# Mutating a minibinder against cytochrome c552

Target, cytochrome c552 from Aquificota: MKKLLLAGLAVAGLTFAADGKAIFQQKGCGSCHQANVDTVGPSLKKIAQAYAGKEDQLIKFLKGEAPAIVDPAKEAIMKPQLTMLKGLSDAELKALADFILSHK

Starting minibinder: QVEIFRVKGETYIRAKPIKRIIDGETVYFSGFGEYDKKTRTFTVRISQNYPDPEYPKVIREEERYARRIAEELKKYGIVNLRFIFQHQ

Predicted structure:
Amino acid sequence: MKKLLLAGLAVAGLTFAADGKAIFQQKGCGSCHQANVDTVGPSLKKIAQAYAGKEDQLIKFLKGEAPAIVDPAKEAIMKPQLTMLKGLSDAELKALADFILSHK
Amino acid sequence: QVEIFRVKGETYIRAKPIKRIIDGETVYFSGFGEYDKKTRTFTVRISQNYPDPEYPKVIREEERYARRIAEELKKYGIVNLRFIFQHQ
Repeated sequence: MKKLLLAGLAVAGLTFAADGKAIFQQKGCGSCHQANVDTVGPSLKKIAQAYAGKEDQLIKFLKGEAPAIVDPAKEAIMKPQLTMLKGLSDAELKALADFILSHK
Repeated sequence: QVEIFRVKGETYIRAKPIKRIIDGETVYFSGFGEYDKKTRTFTVRISQNYPDPEYPKVIREEERYARRIAEELKKYGIVNLRFIFQHQ
């Protein structure tokens, strides 16, 4: 009886999981974005509440492809900071967005 | 080490994040500063994510990071600084 070997395909995609918390911290996002308190930028809780059910829109914002929903008055300060996210893969951007959205 | 930039006539400071390994734990330090017109100072917020923010090795590394930021800013004539230390 011939057995199909599909195991190799599943293994190739899973060895390097993106870590949204590590990306958030490595890119220095915490100096402006605290979990529960607005400082220079809005809290992660406020962002997560505003982007609930809108992860694609948050990812577009992180790419510089959409306007801010939260605190548009601060967008001029935040938008230049997004250049440090260039070079992140789509999987990494999704991991970062998931981390942010987990603060609801 | 520090980037000084202006938005709508206001001056901001972004410090390059750094990574350290402290007792087997990865910790990131980052900093962002803005001019506080009330106190006429640049307030620089330093953030780090070590589980125990009062651990002496973390405090020492945090102070080294802040001191290097202050030394860099002195080159630009920015000497009236206040640091706020934050824990993620």

Nothing here is measured: every structure and every effect on binding is a computer prediction.

## 1. Histidine in place of Phe5

Q: Is the predicted effect of histidine in place of the binder's Phe5 enhancing, neutral or detrimental?

A: Neutral, so the starting design remains the reference. Phe5, on the first strand, only grazes the target's Gln81, and histidine is similarly distant from Pro80 and Gln81. Elsewhere, the binder's Gln88 loses a hydrogen bond to the target's Gln34. With so little contact at position 5, the choice of ring probably matters little.

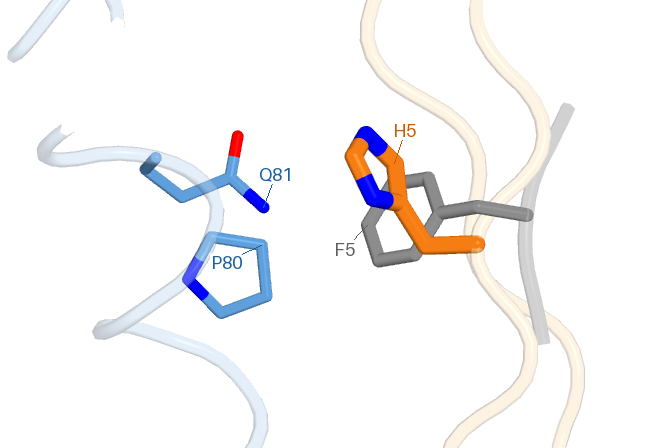
Histidine in place of Phe5 near the target's Pro80 and Gln81, with the old side chain gray, the new one orange and target residues blue. In every panel, a dashed line is a polar contact in that particular model; the discussion ignores those that don't recur across predictions.

## 2. Asparagine in place of Ser47

Q: Plainly, is asparagine in place of Ser47 expected to help or harm binding?

A: It helps in the prediction, and this design becomes the reference. On the binder's fifth strand, serine hardly reaches the target's Gly30, Ser31 and Gln34. Asparagine rests against the first two and hydrogen-bonds to Gln34, so its longer, polar side chain seems to close a gap.

Other contacts rearrange. The binder's Gln88 trades its hydrogen bond with Gln34 for packing and gains bonds to the target's Gln25 and the backbone of Ala35, while the binder's Asn49 loses its bond to Gln25.

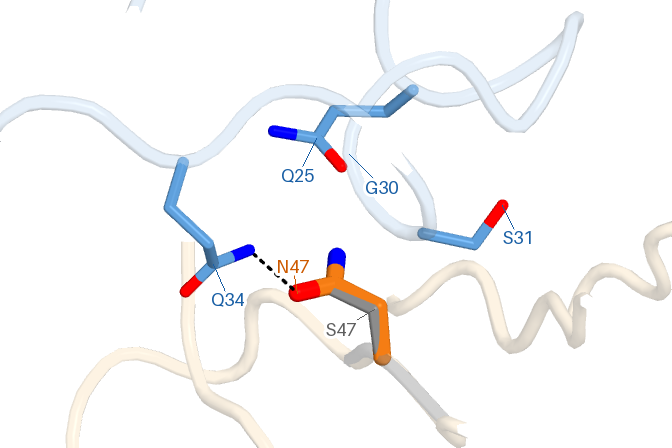
Asparagine in place of Ser47, with the target's Gln25, Gly30, Ser31 and Gln34.

## 3. Phenylalanine in place of Gln86

Q: How would predicted binding shift with phenylalanine in place of Gln86?

A: It would likely weaken, so the reference stands. Gln86, on the binder's sixth strand, lies against the target's Gln34. Phenylalanine keeps that contact and adds Ser31, but the binder's Asn47 loses both its packing on Ser31 and its hydrogen bond to Gln34. Despite some gains elsewhere, a bulky, nonpolar ring may disrupt this polar patch.

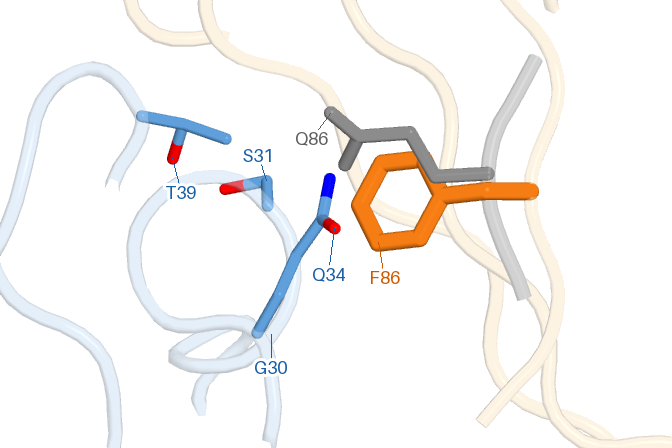
Phenylalanine in place of Gln86, with the target's Gly30, Ser31, Gln34 and Thr39.

## 4. Histidine in place of Asn49

Q: My budget only covers designs predicted to bind better. Does histidine in place of Asn49 qualify?

A: It doesn't; predicted binding is flat and the reference is unchanged. Asn49 sits in a binder loop against the target's Gln25. Histidine holds that contact and adds a hydrogen bond, but the binder's Gln88 loses its backbone bond to Gln25, and its Arg14 comes off the target's Met84. The gains and losses may simply cancel.

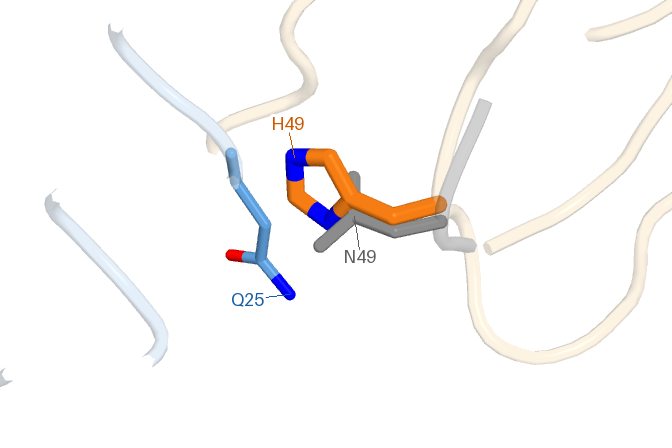
Histidine in place of Asn49, beside the target's Gln25.

## 5. Threonine in place of Phe32

Q: How would you classify the modelled effect on affinity of threonine in place of Phe32?

A: Detrimental, and the mutation is dropped. From the binder's fourth strand, Phe32 covers a hydrophobic patch formed by the target's Cys32, Val40 and Ile77. Threonine still touches Cys32 and Val40 and makes a hydrogen bond to Ser31, but it no longer reaches Ile77. The new polar contact apparently cannot repay the loss of a broad nonpolar ring.

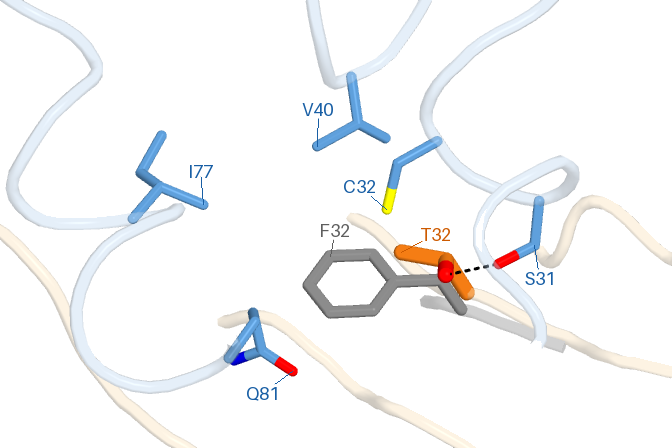
Threonine in place of Phe32, with the target's Ser31, Cys32, Val40, Ile77 and Gln81.

## 6. Isoleucine in place of Arg14

Q: In the model, does isoleucine in place of Arg14 help or harm binding?

A: It harms predicted binding badly, so the reference stays. Arg14 extends from the binder's second strand to hydrogen-bond with the backbone of the target's Lys27 and lie against Met84. Isoleucine touches only Gln81, and the binder's Asn47 also loses its bond to the target's Gln34. Arginine's length and hydrogen-bonding tip are probably what this site needs, and isoleucine has neither.

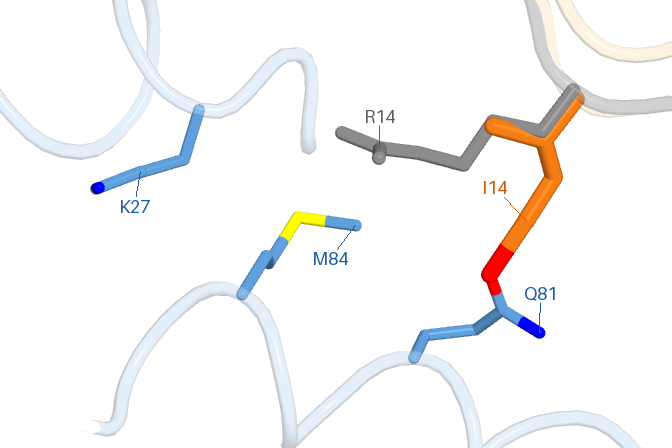
Isoleucine in place of Arg14, with the target's Lys27, Gln81 and Met84.

## 7. Leucine in place of Asn49

Q: What would happen to computed binding if the binder took on leucine in place of Asn49?

A: It would likely weaken sharply, and leucine is not kept. From this loop, leucine contacts the target's Lys21 as well as the Gln25 that asparagine touches. However, hydrogen bonds from the binder's Asn47 to Gln34 and from its Gln88 to Gln25 disappear. Since histidine is tolerated here, these polar target residues seem to prefer a polar neighbour.

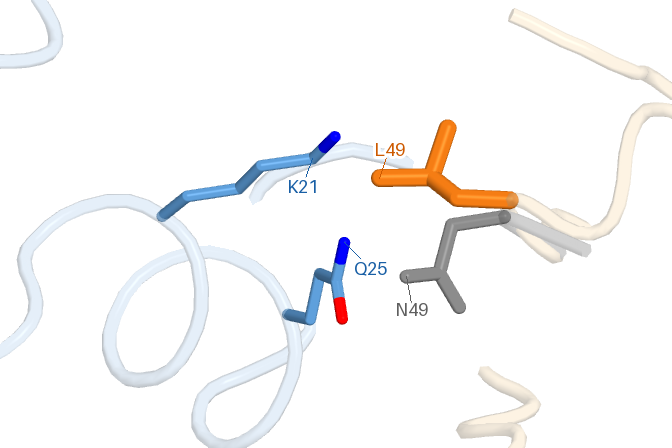
Leucine in place of Asn49, with the target's Lys21 and Gln25.

## 8. Tyrosine in place of Val7

Q: If I only pay for predicted improvements, does tyrosine in place of Val7 make the cut?

A: It doesn't; predicted binding falls steeply and the reference holds. Val7, on the binder's first strand, meets a target helix at Ala76. Tyrosine touches both Ala76 and Ile77, while the binder's Gln88 shifts its hydrogen bonding from Gln25 to the backbone of His33. These contacts don't explain so large a drop, though the ring may be too big for the spot.

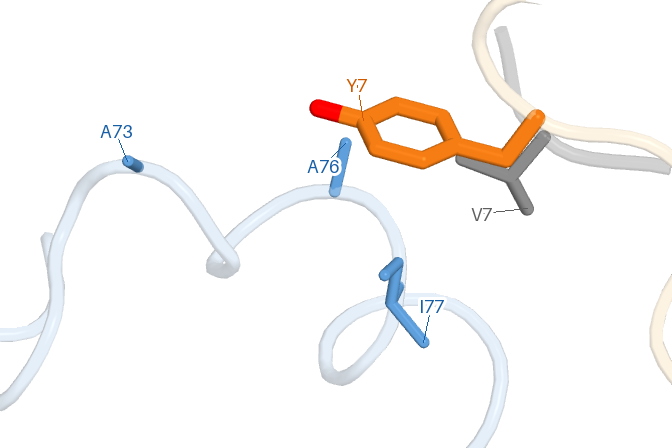
Tyrosine in place of Val7, with the target's Ala73, Ala76 and Ile77.

## 9. Asparagine in place of Gln86

Q: Enhancing, neutral or detrimental: what is the prediction for asparagine in place of Gln86?

A: Strongly detrimental, so the reference keeps glutamine. Asparagine carries the same amide on a side chain one carbon shorter, and it only brushes the target's Gln34, where glutamine sits snugly. The binder's Asn47 again loses its bond to Gln34, and its Gln88 loses contacts with Phe24 and Gln25. Taken with the phenylalanine design, this suggests that position 86 needs both reach and polarity.

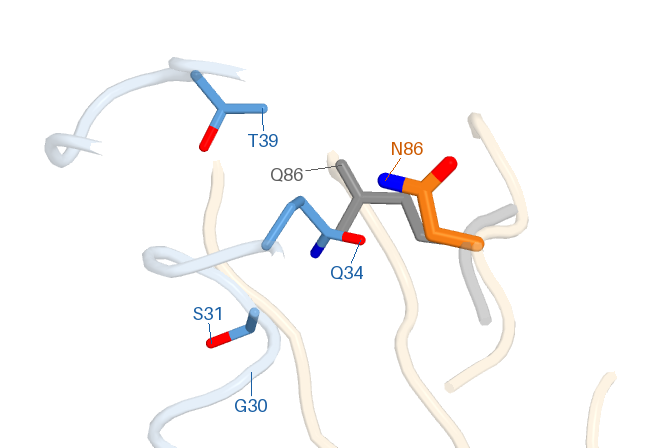
Asparagine in place of Gln86, with the target's Gly30, Ser31, Gln34 and Thr39.

## 10. Isoleucine in place of Gln88

Q: Tell me plainly, is isoleucine in place of Gln88 predicted to help or harm?

A: It harms, by a wide margin, and the reference stands. Gln88, the binder's C-terminal residue, nestles against the target's Phe24, Gln34 and Ala35, with hydrogen bonds to Gln25 and the Ala35 backbone. With isoleucine the model cannot place the binder reliably, so its new contacts are unknown. A shorter side chain that branches near the backbone may fit poorly, but that is a guess.

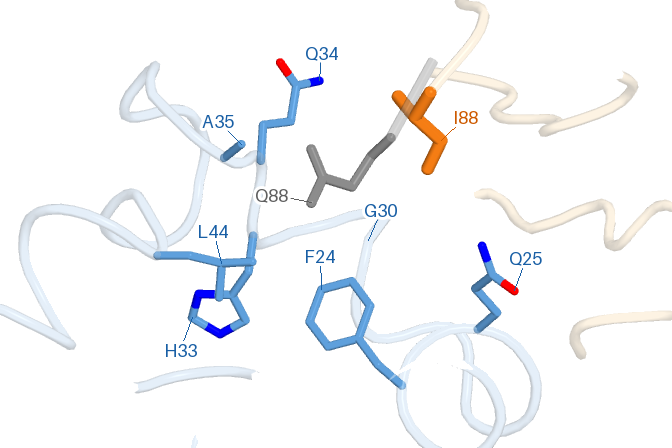
Isoleucine in place of Gln88, with target residues including Phe24, Gln25, Gln34 and Ala35.

## 11. Leucine in place of Arg14

Q: Which way would predicted binding move with leucine in place of Arg14?

A: It would likely weaken a great deal, so arginine stays. Leucine gives up arginine's contacts with the target's Lys27 backbone and Met84, and scarcely reaches Gln81. Its branching differs from isoleucine's, yet the outcome matches, which points to lost length and polar character as the shared problem.

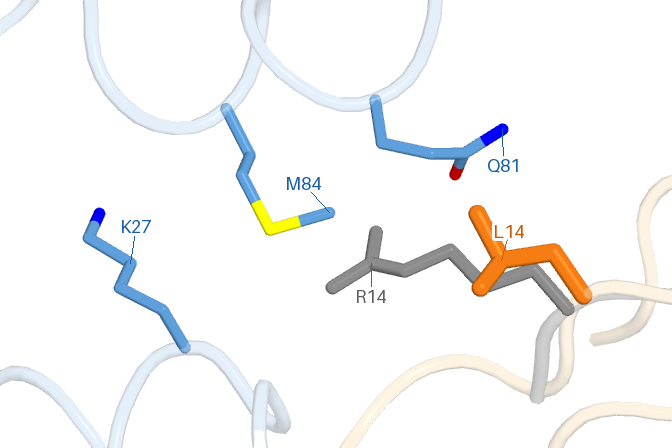
Leucine in place of Arg14, with the target's Lys27, Gln81 and Met84.

## 12. Isoleucine in place of Pro17

Q: With funds only for designs expected to bind better, does isoleucine in place of Pro17 qualify?

A: It qualifies; predicted binding goes up, and this design, which also carries Asn47, becomes the reference. Pro17, in a binder loop, only skims the target's Gln26, Lys27 and Gly28. Isoleucine settles against Lys27 and Gly28, where the lysine's hydrocarbon stem and the bare glycine plausibly welcome a larger nonpolar group. The binder's Asn49 also regains its hydrogen bond to Gln25, while its Gln88 leaves Gln25 and Gln34 and touches Gly30.

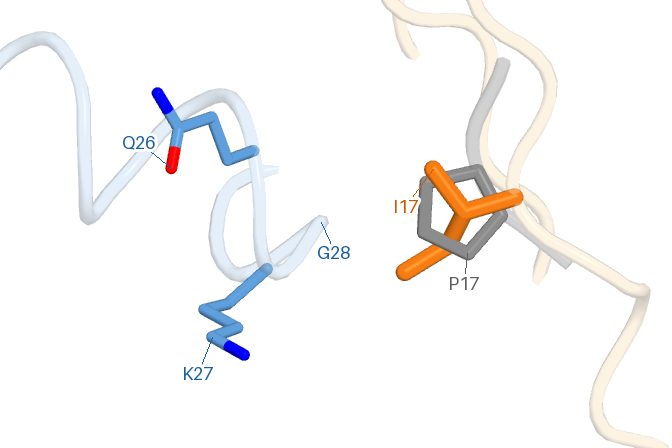
Isoleucine in place of Pro17, with the target's Gln26, Lys27 and Gly28.

## 13. Tyrosine in place of Phe5

Q: Does the model class tyrosine in place of Phe5 as enhancing, neutral or detrimental?

A: Neutral, and the reference keeps phenylalanine. Tyrosine leans on the target's Pro80, whereas phenylalanine makes only a glancing contact with Gln81. As with histidine, this first-strand position seems too peripheral for a change of ring to count.

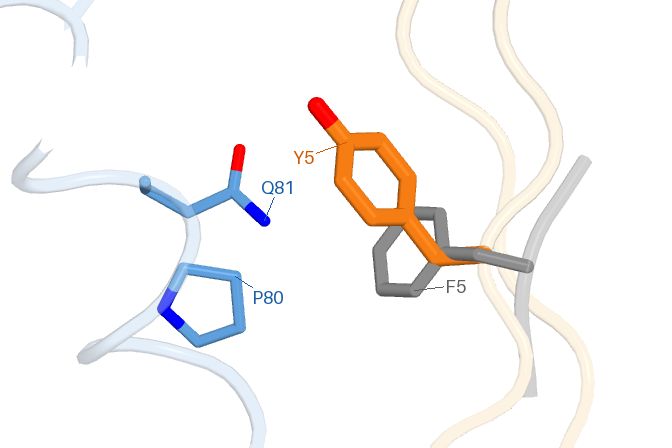
Tyrosine in place of Phe5, with the target's Pro80 and Gln81.

## 14. Asparagine in place of Ser30

Q: Put simply, should we expect asparagine in place of Ser30 to help or harm binding?

A: It harms predicted binding, so it is not carried forward. Ser30, on the binder's fourth strand, fits against the target's Gly28. Asparagine keeps that contact and hydrogen-bonds to the side chain and backbone of the target's Ser31, and the binder's Gln86 bonds to that backbone too. The contacts don't account for the decline; perhaps a larger amide is costly to bury here.

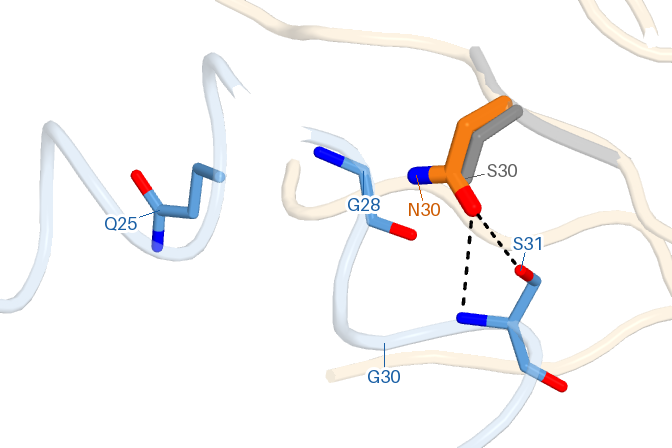
Asparagine in place of Ser30, with the target's Gln25, Gly28, Gly30 and Ser31.

## 15. Methionine in place of Gln88

Q: How would modelled binding respond to methionine in place of Gln88?

A: It would probably strengthen, and this design becomes the reference, retaining Asn47 and Ile17. In the outgoing reference, the terminal glutamine touches the target's Phe24 and Gly30 and hydrogen-bonds to the Ala35 backbone. Methionine gives up that bond but keeps the packing and extends it to Gln34, Ala35, Phe99 and His103.

A flexible, nonpolar chain seems well suited to this partly aromatic pocket. Isoleucine's result, on an earlier reference, suggests that hydrophobicity alone is not enough: glutamine and methionine are both longer and unbranched near the backbone.

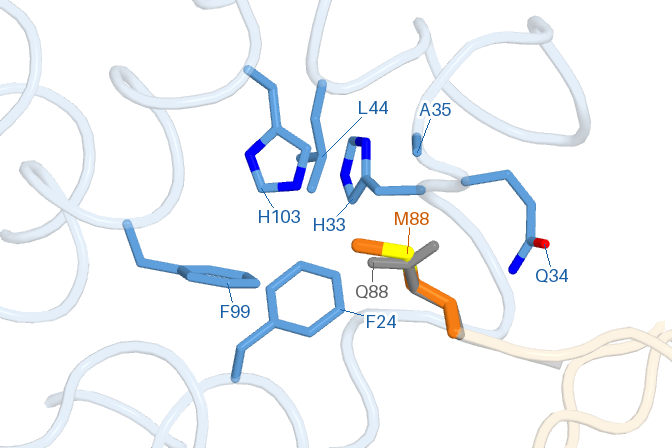
Methionine in place of Gln88, with target residues including Phe24, Gln34, Ala35, Phe99 and His103.

## 16. Isoleucine in place of Tyr28

Q: My budget is for predicted gains only. Does isoleucine in place of Tyr28 earn a place?

A: It doesn't; predicted binding goes down and the reference keeps tyrosine. At this position on the binder's fourth strand, both side chains rest on the target's Gln25 and Gln26. The unchanged partners leave the drop unexplained, though a flat ring may cover the glutamines better.

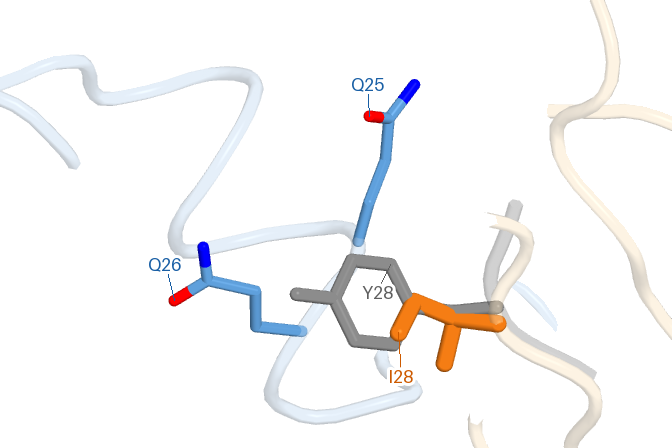
Isoleucine in place of Tyr28, with the target's Gln25 and Gln26.

## The best design and what the target wants

Design 15 is the best overall, with isoleucine in place of Pro17, asparagine in place of Ser47 and methionine in place of Gln88. It is predicted to bind far better than the starting design, and its modelled interface is confident.

Final sequence: QVEIFRVKGETYIRAKIIKRIIDGETVYFSGFGEYDKKTRTFTVRINQNYPDPEYPKVIREEERYARRIAEELKKYGIVNLRFIFQHM

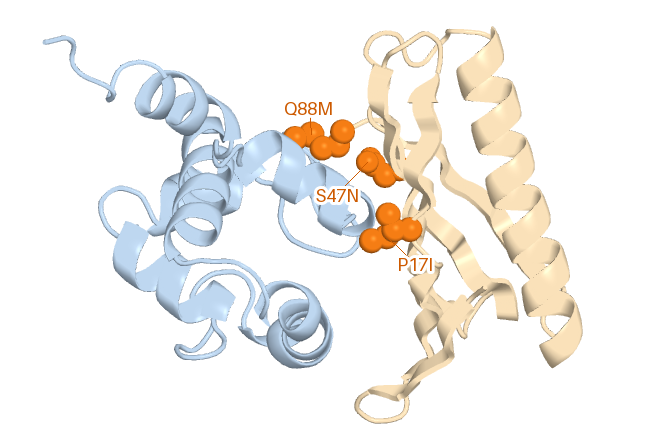
The final complex, with the target pale blue, the binder pale orange and the side chains that differ from the start as orange spheres.

The predictions favor nonpolar side chains shaped to their sites. These are methionine at binder position 88 for the target's Phe24 and Phe99 pocket, isoleucine at 17 against Lys27 and Gly28, and phenylalanine at 32 over Cys32, Val40 and Ile77. Tyrosine is preferred at 28, while 5 accepts each ring tried.

They also favor polar side chains with enough reach: asparagine at 47 and glutamine at 86 around the target's Gly30 and Gln34, asparagine or histidine at 49 beside Gln25, and arginine at 14, which hydrogen-bonds to Gln81 in the final model.

They argue against nonpolar replacements at 14, 49 and 86, a shorter side chain at 32 or 86, isoleucine at 28 or 88, and enlarging the binder's Val7 or Ser30. An added contact or hydrogen bond does not by itself predict better binding, especially when it costs an existing one such as the bond between the binder's Asn47 and the target's Gln34.